# Fitting a nanobody to a helix and a strand of HypA

How does a protein grip a surface that is partly greasy and partly charged? On archaeal HypA, a hydrogenase maturation factor, the site combines a helix bearing methionines, leucines and small polar residues with a nearby strand and loops that carry acids. A binder has to cover the nonpolar side chains without leaving polar groups buried and unpaired.

The target sequence: MEAMHEMSLALSLLDTIKKSLEGKNVKKLREITIEVGSLAMVNTEQLSFCFSIVAKGEIFSDMKLDIQKKEAVFRCISCLREVSSEELLSNCSFCGSSMEFISGDELILKRIKAEVEDA

The starting nanobody: DVQLVESGGGLVQAGGSLGLSCAASGTINSILSMGWYRQAPGKQREMVATSYEGFPPDYADSAKGRFTISRDNAKNTVYLQMNSLKPEDTAVYYCNYFFQDDELRFKYYWGQGTQVTVSS

Predicted structure:
């Protein structure tokens, strides 16, 4: 299956969401926000599709998956300028020195909006 | 901190076999995938094989039928058995883990790489 990575990730996200809701009387999930770095090697369109397949049940029926892409951040080892990029940067456009990777290779489950019933 | 250590690389004749292993050191909550990538000189890093929790492994076309990935969850270790090796398999092989740390964060970790050289 072409999207094996994204399907595995979707199932892992679903499991994580379910675990974070344990002990809560959740009526409905309204929105799930994830942040995906540009270098996280994730096809976000495929991830969204895979998640829609695995997120079954009434509590997901009207849920919106919000995928927020975040550019990777690099810093020049010489002039210390920071640059955001969707792609890997090797050299500083100002001084030609090497770039150091700072961030942008993570996927973060950032927020869960849910309707919870009173005890 | 988590560190990945590959082992098992080396020099082998074409048609031969090598077994690679990669173990994670440090505290890990759960591992969702463990895999192998390789990079030959002057080429981009490419996926070779990936083991997913609960799914069949994924292989690059160049690896199918010759390479077998397996994992030991108790030891946080992934293996790659490489058979029928060809000179074009010569590369630095990197293991790659994708796991959830102690927050709602999913991260990729890379090993330092192990050299595999296949002589004709």
């Amino acid at each position: 299956m072409e999207a094996m990575h994204e399907m595995s990730l979707a199932l892992s996200l679903l499991d994580t969401i379910k675990k974070s809701l344990e002990g809560k009387n959740v009526k409905k999930l309204r929105e799930i926000t994830i942040e995906v770095g540009s270098l996280a090697m994730v096809n976000t369109e495929q991830l969204s599709f895979c998640f829609s397949i695995v997120a079954k049940g009434e509590i997901f029926s009207d849920m919106k998956l919000d995928i927020q892409k975040k550019e990777a951040v690099f810093r020049c080892i010489s002039c210390l300028r920071e640059v955001s990029s969707e792609e890997l940067l090797s050299n500083c456009s100002f001084c030609g020195s090497s770039m150091e990777f700072i961030s942008g290779d993570e996927l973060i489950l950032k927020r869960i909006k849910a309707e919870v019933e009173d005890a | 901190d988590v560190q990945l250590v590959e082992s098992g690389g080396g020099l082998v004749q074409a048609g031969g076999s090598l077994g690679l292993s990669c173990a994670a050191s440090g505290t890990i909550n759960s591992i969702l995938s463990m895999g192998w990538y390789r990079q030959a000189p002057g080429k981009q890093r490419e996926m070779v094989a990936t083991s997913y929790e609960g799914f069949p492994p994924d292989y690059a076309d160049s690896a199918k039928g010759r390479f077998t990935i397996s994992r030991d969850n108790a030891k946080n270790t992934v293996y790659l058995q490489m058979n029928s090796l060809k000179p074009e398999d010569t590369a630095v092989y990197y293991c790659n883990y994708f796991f959830q740390d102690d927050e709602l964060r999913f991260k990729y970790y890379w090993g330092q790489g192990t050299q595999v050289t296949v002589s004709s």

Residues are numbered sequentially along each chain, not by an antibody scheme. Substitutions are always in the binder, whose binding loops are CDR1, CDR2 and CDR3. Each trial is compared with the baseline, the best design so far. Every structure and outcome here is a computer prediction, and none is a laboratory measurement.

## Trial 1

What is the expected effect of L32T, Y52M, F98S and R105T? They are expected to diminish binding, so the baseline stays.

In the starting binder, L32, Y52 and F98 lie against the target's helix, while R105 forms a salt bridge with the target's E106. The variant has no reliable pose. Less nonpolar cover and a missing charge could both matter, but their effects cannot be separated.

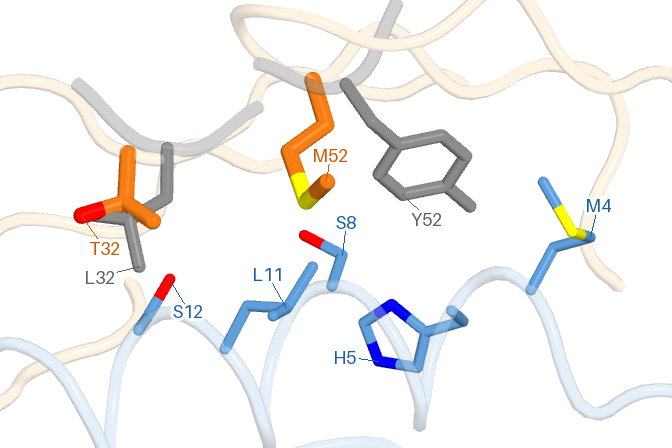
Y52M and L32T near the target's M4, H5, S8 and S12, with old side chains gray, new ones orange and target residues blue. Dashes in these pictures mark polar contacts in a single prediction; some don't hold up in repeat predictions, and the text doesn't count them.

## Trial 2

Could Y52G, R105G, F106H and Y108Q weaken the interaction? Yes, the prediction is that they do, and they are dropped.

The baseline's F106 sits among the target's S12, L13, T16 and L107, and its Y108 hydrogen-bonds to the target's H5 and A40 backbone. The variant cannot be placed with confidence. Glycine removes a side chain altogether, and the other replacements are more polar, so packing probably suffers.

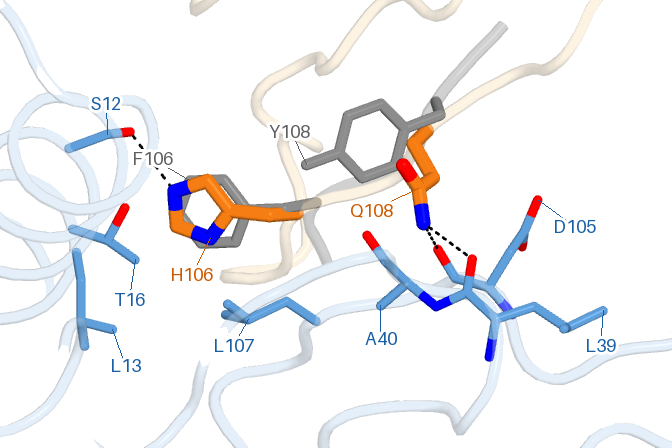
F106H and Y108Q with the target's S12, L13, T16, A40 and L107.

## Trial 3

Is it true that F98L and L104G change binding very little? No, predicted binding deteriorates, and the baseline stands.

Both positions are in CDR3. F98 touches the target's L9, while L104 meets the target's L109 through packing and a backbone hydrogen bond. No clear pose emerges. Glycine can still make that bond, but its flexibility may unsettle the loop.

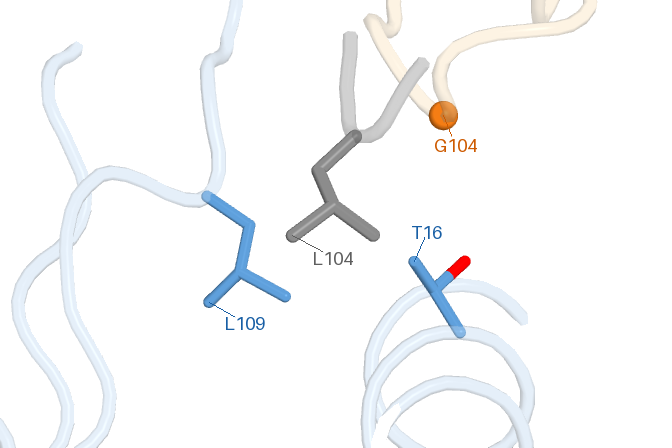
L104G beside the target's T16 and L109.

## Trial 4

Can P56M and R105L be regarded as beneficial? No, they are predicted to be detrimental and are not kept.

P56 in CDR2 only grazes the target's M4, but proline also restrains a loop. Leucine at 105 cannot reproduce arginine's salt bridge to the target's E106. Either change might explain why the variant's placement is uncertain.

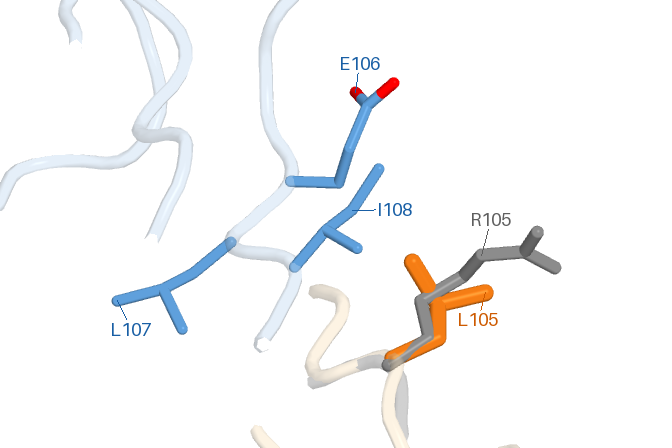
R105L beside the target's E106, L107 and I108.

## Trial 5

Is the L104M, K107E variant a weaker or stronger partner? Weaker, by the prediction, so the baseline remains.

The binder's K107 pairs with the target's E106, and glutamate would set one negative charge against another. Methionine at 104 offers a more flexible nonpolar chain to the target's L109. Repulsion is a plausible cause, though there is no dependable pose to inspect.

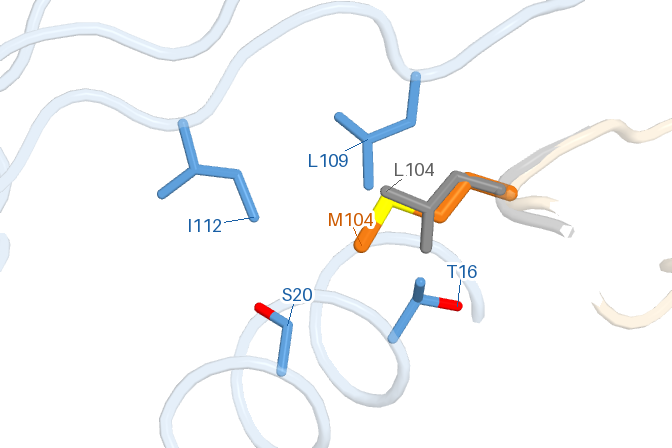
L104M with the target's T16, S20, L109 and I112.

## Trial 6

Would Y52L and L104M be a gain or a loss? A predicted loss, and neither is carried forward.

Y52 in CDR2 covers the target's M4, H5 and S8, and leucine lacks both its flat ring and its hydroxyl. The binding geometry is again unresolved. Because L104M also appears in the previous trial, it could contribute to both results.

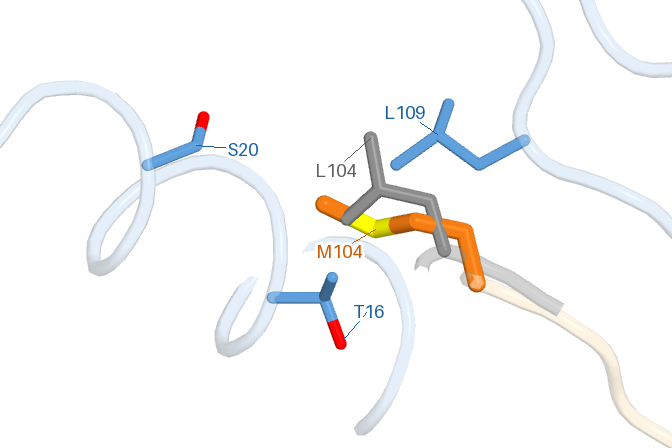
L104M near the target's T16, S20 and L109.

## Trial 7

What should we expect from L104K and F106W? They are expected to enhance binding greatly, and the variant becomes the baseline.

W106 keeps phenylalanine's contacts, including the backbone bond to the target's L107. It also reaches the target's L9 and L109 and hydrogen-bonds to S12. K104 preserves leucine's packing and backbone bond with the target's L109. Nearby, the binder's K107 gains a salt bridge to the target's D105, while R105 and Y108 lose some packing.

Tryptophan's larger ring, with its hydrogen-bonding NH, seems well suited to the space between helix and strand, although the two substitutions are not tested apart.

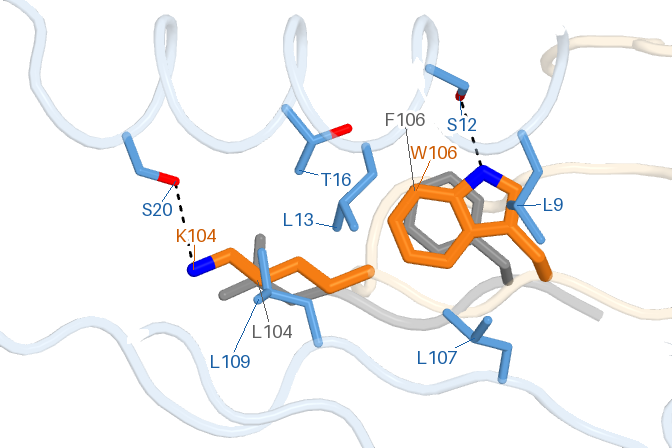
F106W and L104K among the target's L9, S12, L13, T16, L107 and L109.

## Trial 8

Might Y52H and F55Y weaken the interaction? Yes, the predicted weakening is large, and both are discarded.

In the baseline, Y52 rests on the target's M4 and H5, and F55 on M7, S8 and L11. Both replacements keep a ring, yet no trustworthy pose results. A smaller ring at 52, or a hydroxyl beside the target's nonpolar residues, may fit poorly.

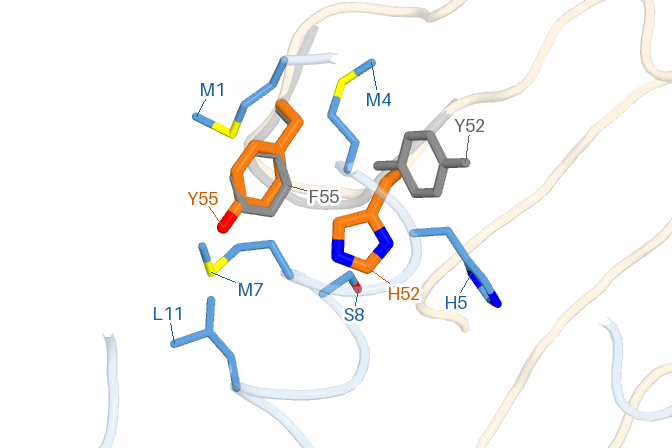
Y52H and F55Y laid onto the earlier pose, near the target's M4, H5, M7, S8 and L11.

## Trial 9

True or false: F55N and Y108E make little difference to binding. False; modelled binding deteriorates sharply, and the baseline holds.

Asparagine puts a small polar amide where F55 covers the target's M7 and L11. Glutamate puts a charge where Y108 meets the target's H5 and M41. The variant has no settled position, perhaps because these groups give up water without finding good partners.

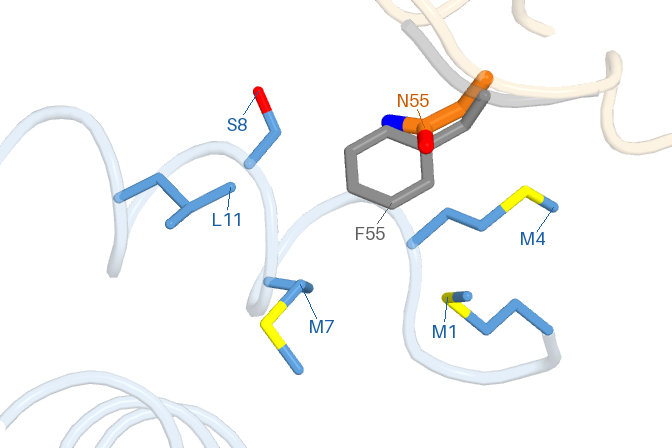
F55N laid onto the earlier pose, near the target's M4, M7, S8 and L11.

## Trial 10

Do L32I and K107R benefit engagement of the target? No, they are predicted to be highly detrimental and are left behind.

L32 in CDR1 touches the target's L9 and S12, and K107 pairs with the target's D105. Isoleucine is still nonpolar and arginine still positive, but the pose becomes uncertain. Shape may matter here; the contacts do not explain so large a drop.

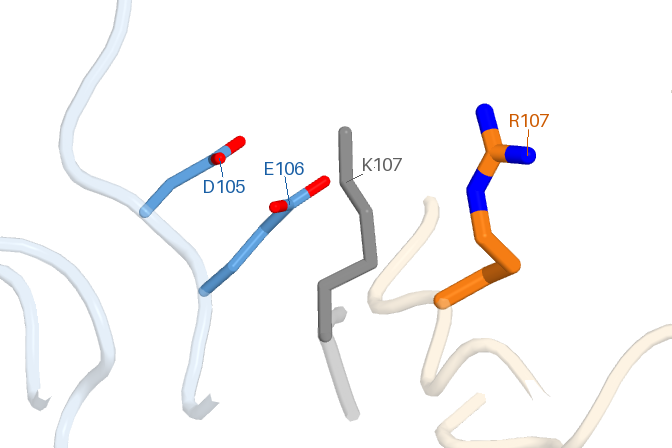
K107R laid onto the earlier pose, beside the target's D105 and E106.

## Trial 11

Do K104A and Y108H make a weaker or stronger partner? Stronger, the prediction suggests, and both enter the baseline.

A104 gives up packing on the target's L109 but keeps the backbone bond, so a long side chain seems unnecessary. H108 stays against the target's M41 and hydrogen-bonds to the A40 backbone in place of tyrosine's contacts with H5. A compact polar ring may suit this loop, though the contacts do not clearly account for the gain.

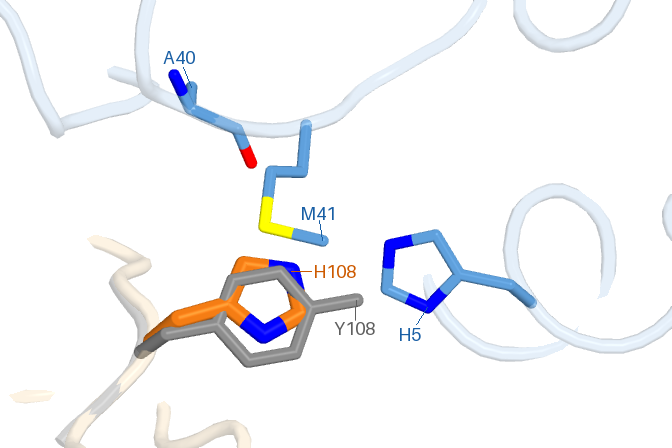
Y108H with the target's H5, A40 and M41.

## Trial 12

Are S30R and D58E a gain or a loss for binding? A predicted gain, and both are kept.

S30 in CDR1 has no consistent target contact, whereas the long, positive R30 forms a salt bridge with the target's D15. In CDR2, D58 brushes the target's E2, and E58 brushes M4 and H5 instead. The new charge pair is a likely contributor, and less contact between acids might help too.

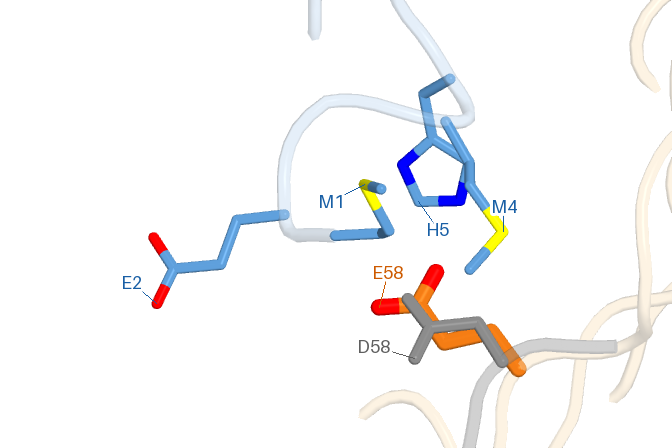
D58E near the target's M1, E2, M4 and H5.

## Trial 13

How are F55L and F98L expected to affect binding? They are expected to enhance it, giving a new baseline.

L55 keeps contact with the target's M7, S8 and L11 and adds M4, while L98 still meets the target's L9. Nonpolar cover apparently needs no ring at either position. The binder's H108 gains a hydrogen bond to the target's H5, though R30 now lies near the target's like-charged K19. F98L also appears in trial 3, so its loss there may reflect L104G or the different baseline.

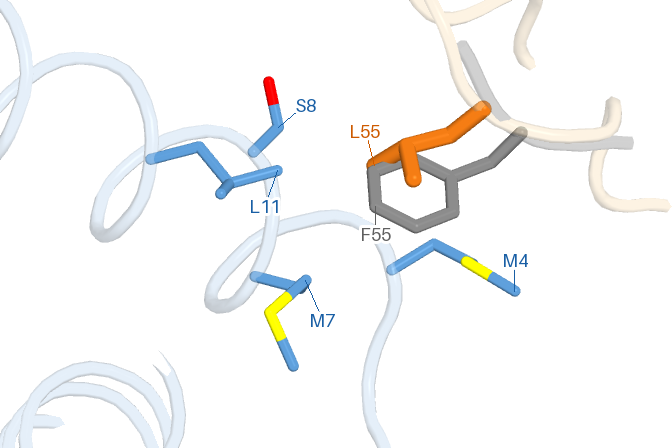
F55L against the target's M4, M7, S8 and L11.

## Trial 14

Could P57T, F99I, Q100L and D101N weaken the interaction? That is unlikely; they are predicted to strengthen it, and all are carried forward.

Positions 57, 99 and 101 make no lasting target contact before or after. L100 trades glutamine's hydrogen bond to the target's T16 for light contact with S12 and T16, and the binder's H108 loses packing on the target's H5. The contacts leave this gain unexplained; loop shape might be involved.

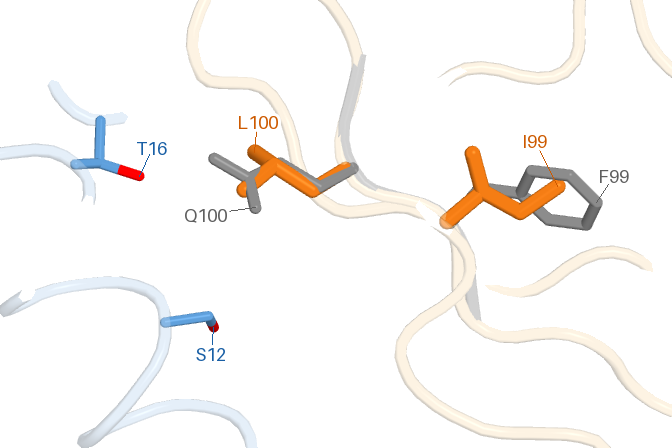
Q100L and F99I with the target's S12 and T16.

## Trial 15

Is it true that L32A and Y52W leave binding much the same? No, computed binding deteriorates greatly, so the baseline stays.

A32 scarcely reaches the target's S12. Y52 fits against the target's M4, H5 and S8 and hydrogen-bonds to the H5 backbone, whereas W52 only skims S8. The pose shifts, and the binder's L55 leaves the target's M7 and S8. Shrinking one side chain while enlarging another seems to spoil the fit along the helix.

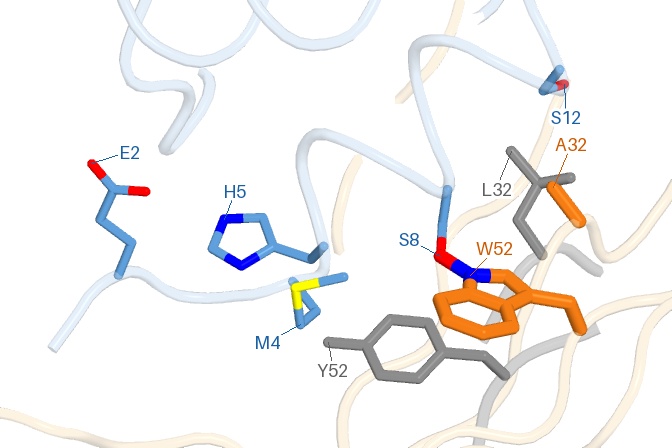
Y52W and L32A near the target's M4, H5, S8 and S12.

## Trial 16

Can L32R and R105Y be considered helpful? No, they are predicted to do great harm, and neither is kept.

R32 keeps contact with the target's S12 and adds a hydrogen bond to it. Y105 still lies on the target's E106 and I108 but cannot form arginine's salt bridge. The binder's A104 also loses its packing on the target's L109, regained since trial 11. The new bond may not repay a lost charge pair and the cost of confining arginine against the helix.

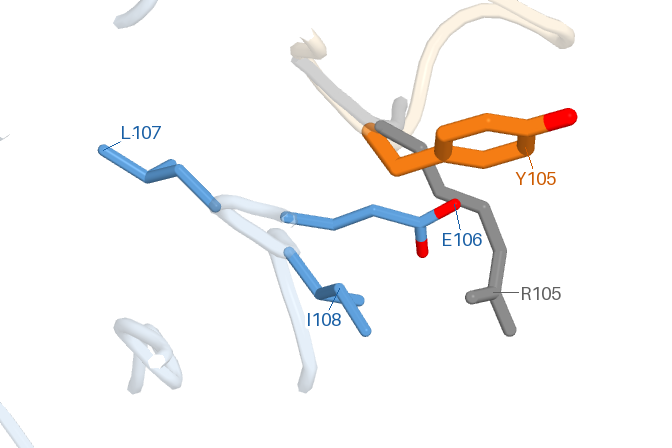
R105Y beside the target's E106, L107 and I108.

## Trial 17

Is the Y52K, L100T variant a weaker or stronger partner? Much weaker, as modelled, and the baseline stands.

K52 only grazes the target's M4 and S8, losing tyrosine's packing and its bond to the H5 backbone. T100 keeps a faint touch on the target's S12 but not T16. The binder's H108 also loses its bond to the target's H5. A flexible, charged chain probably covers this helix less well than tyrosine's ring.

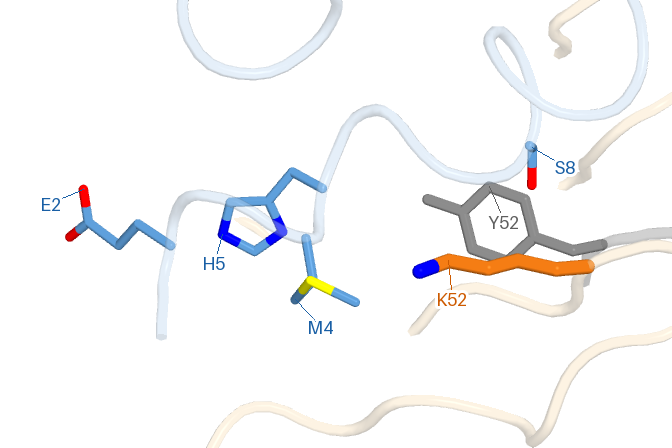
Y52K near the target's E2, M4, H5 and S8.

## Trial 18

Would Y52V and W106R be a gain or a loss? A large predicted loss, so both are dropped.

V52 still touches the target's M4 and S8 but loses H5. R106 keeps the backbone bond to the target's L107 and hydrogen-bonds to S12 and T16, yet no longer packs on T16 or L109. Placing a charge among the target's leucines probably costs more than the added bonds return, though the missing tyrosine may matter as much.

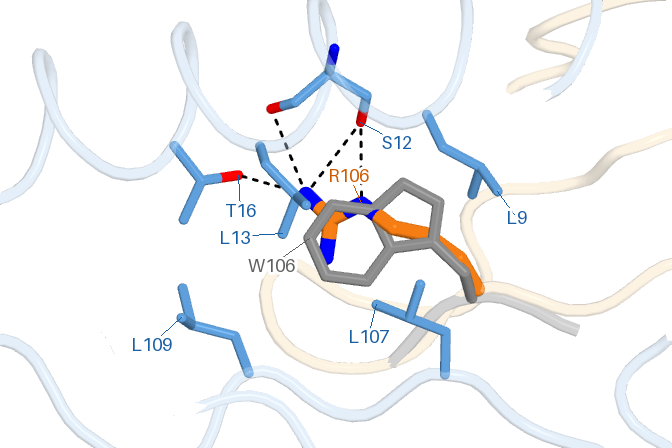
W106R among the target's L9, S12, L13, T16, L107 and L109.

## Trial 19

What effect is expected from P56W and L100Y? They are expected to diminish binding, and the baseline is unchanged.

W56 touches the target's M4, as proline now does, and Y100 rests more firmly than leucine on the target's T16. However, the binder's L55 loses the target's M7, S8 and L11. Replacing proline with a bulky ring may reshape CDR2 and pull its neighbor off the helix.

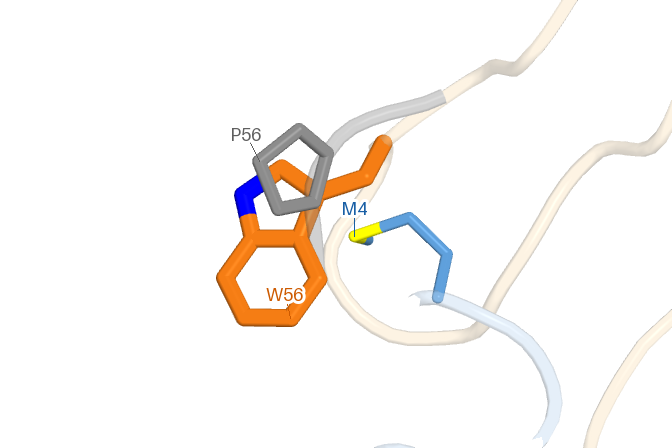
P56W beside the target's M4.

## What this target wants from a binder

The best design overall comes from trial 14, with a confidently modelled interface and far better predicted binding than the start.

Its sequence: DVQLVESGGGLVQAGGSLGLSCAASGTINRILSMGWYRQAPGKQREMVATSYEGLPTEYADSAKGRFTISRDNAKNTVYLQMNSLKPEDTAVYYCNYLILNDEARWKHYWGQGTQVTVSS

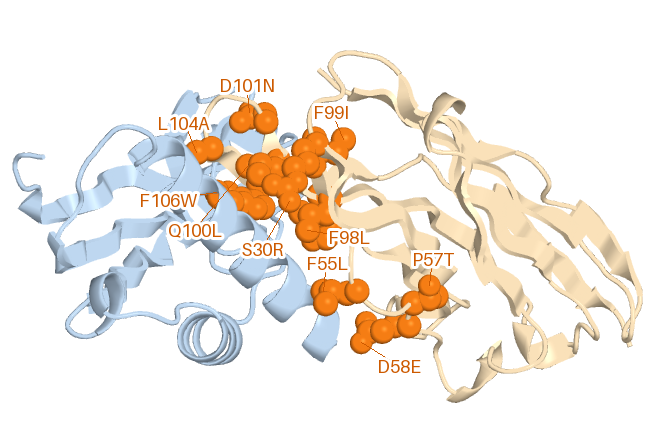
The final complex, with the target pale blue, the binder pale orange and side chains that differ from the start as orange spheres.

The predictions favor a CDR3 that bonds to the target's strand through its backbone, at binder positions 104 and 106. Alanine suffices at 104, while 106 suits tryptophan, which spans the target's L9, L13, L107 and L109 and hydrogen-bonds to S12.

Along the helix, they favor tyrosine at binder position 52, proline at 56 and leucines at 32, 55 and 98. The binder's H108 and framework residues Y37 and W110 cover the target's M41. Positive side chains are favored opposite the target's acids: R30 with D15, R105 with E106 and K107 with D105.

The predictions disfavor variants that replace the binder's Y52, L32 or R105, put polar groups at 55, or put charges at 106 or 108. Every trial combines substitutions, so these preferences are inferences. Together they suggest preserving close nonpolar packing and paired charges, and avoiding extra hydrogen bonds that come at their expense.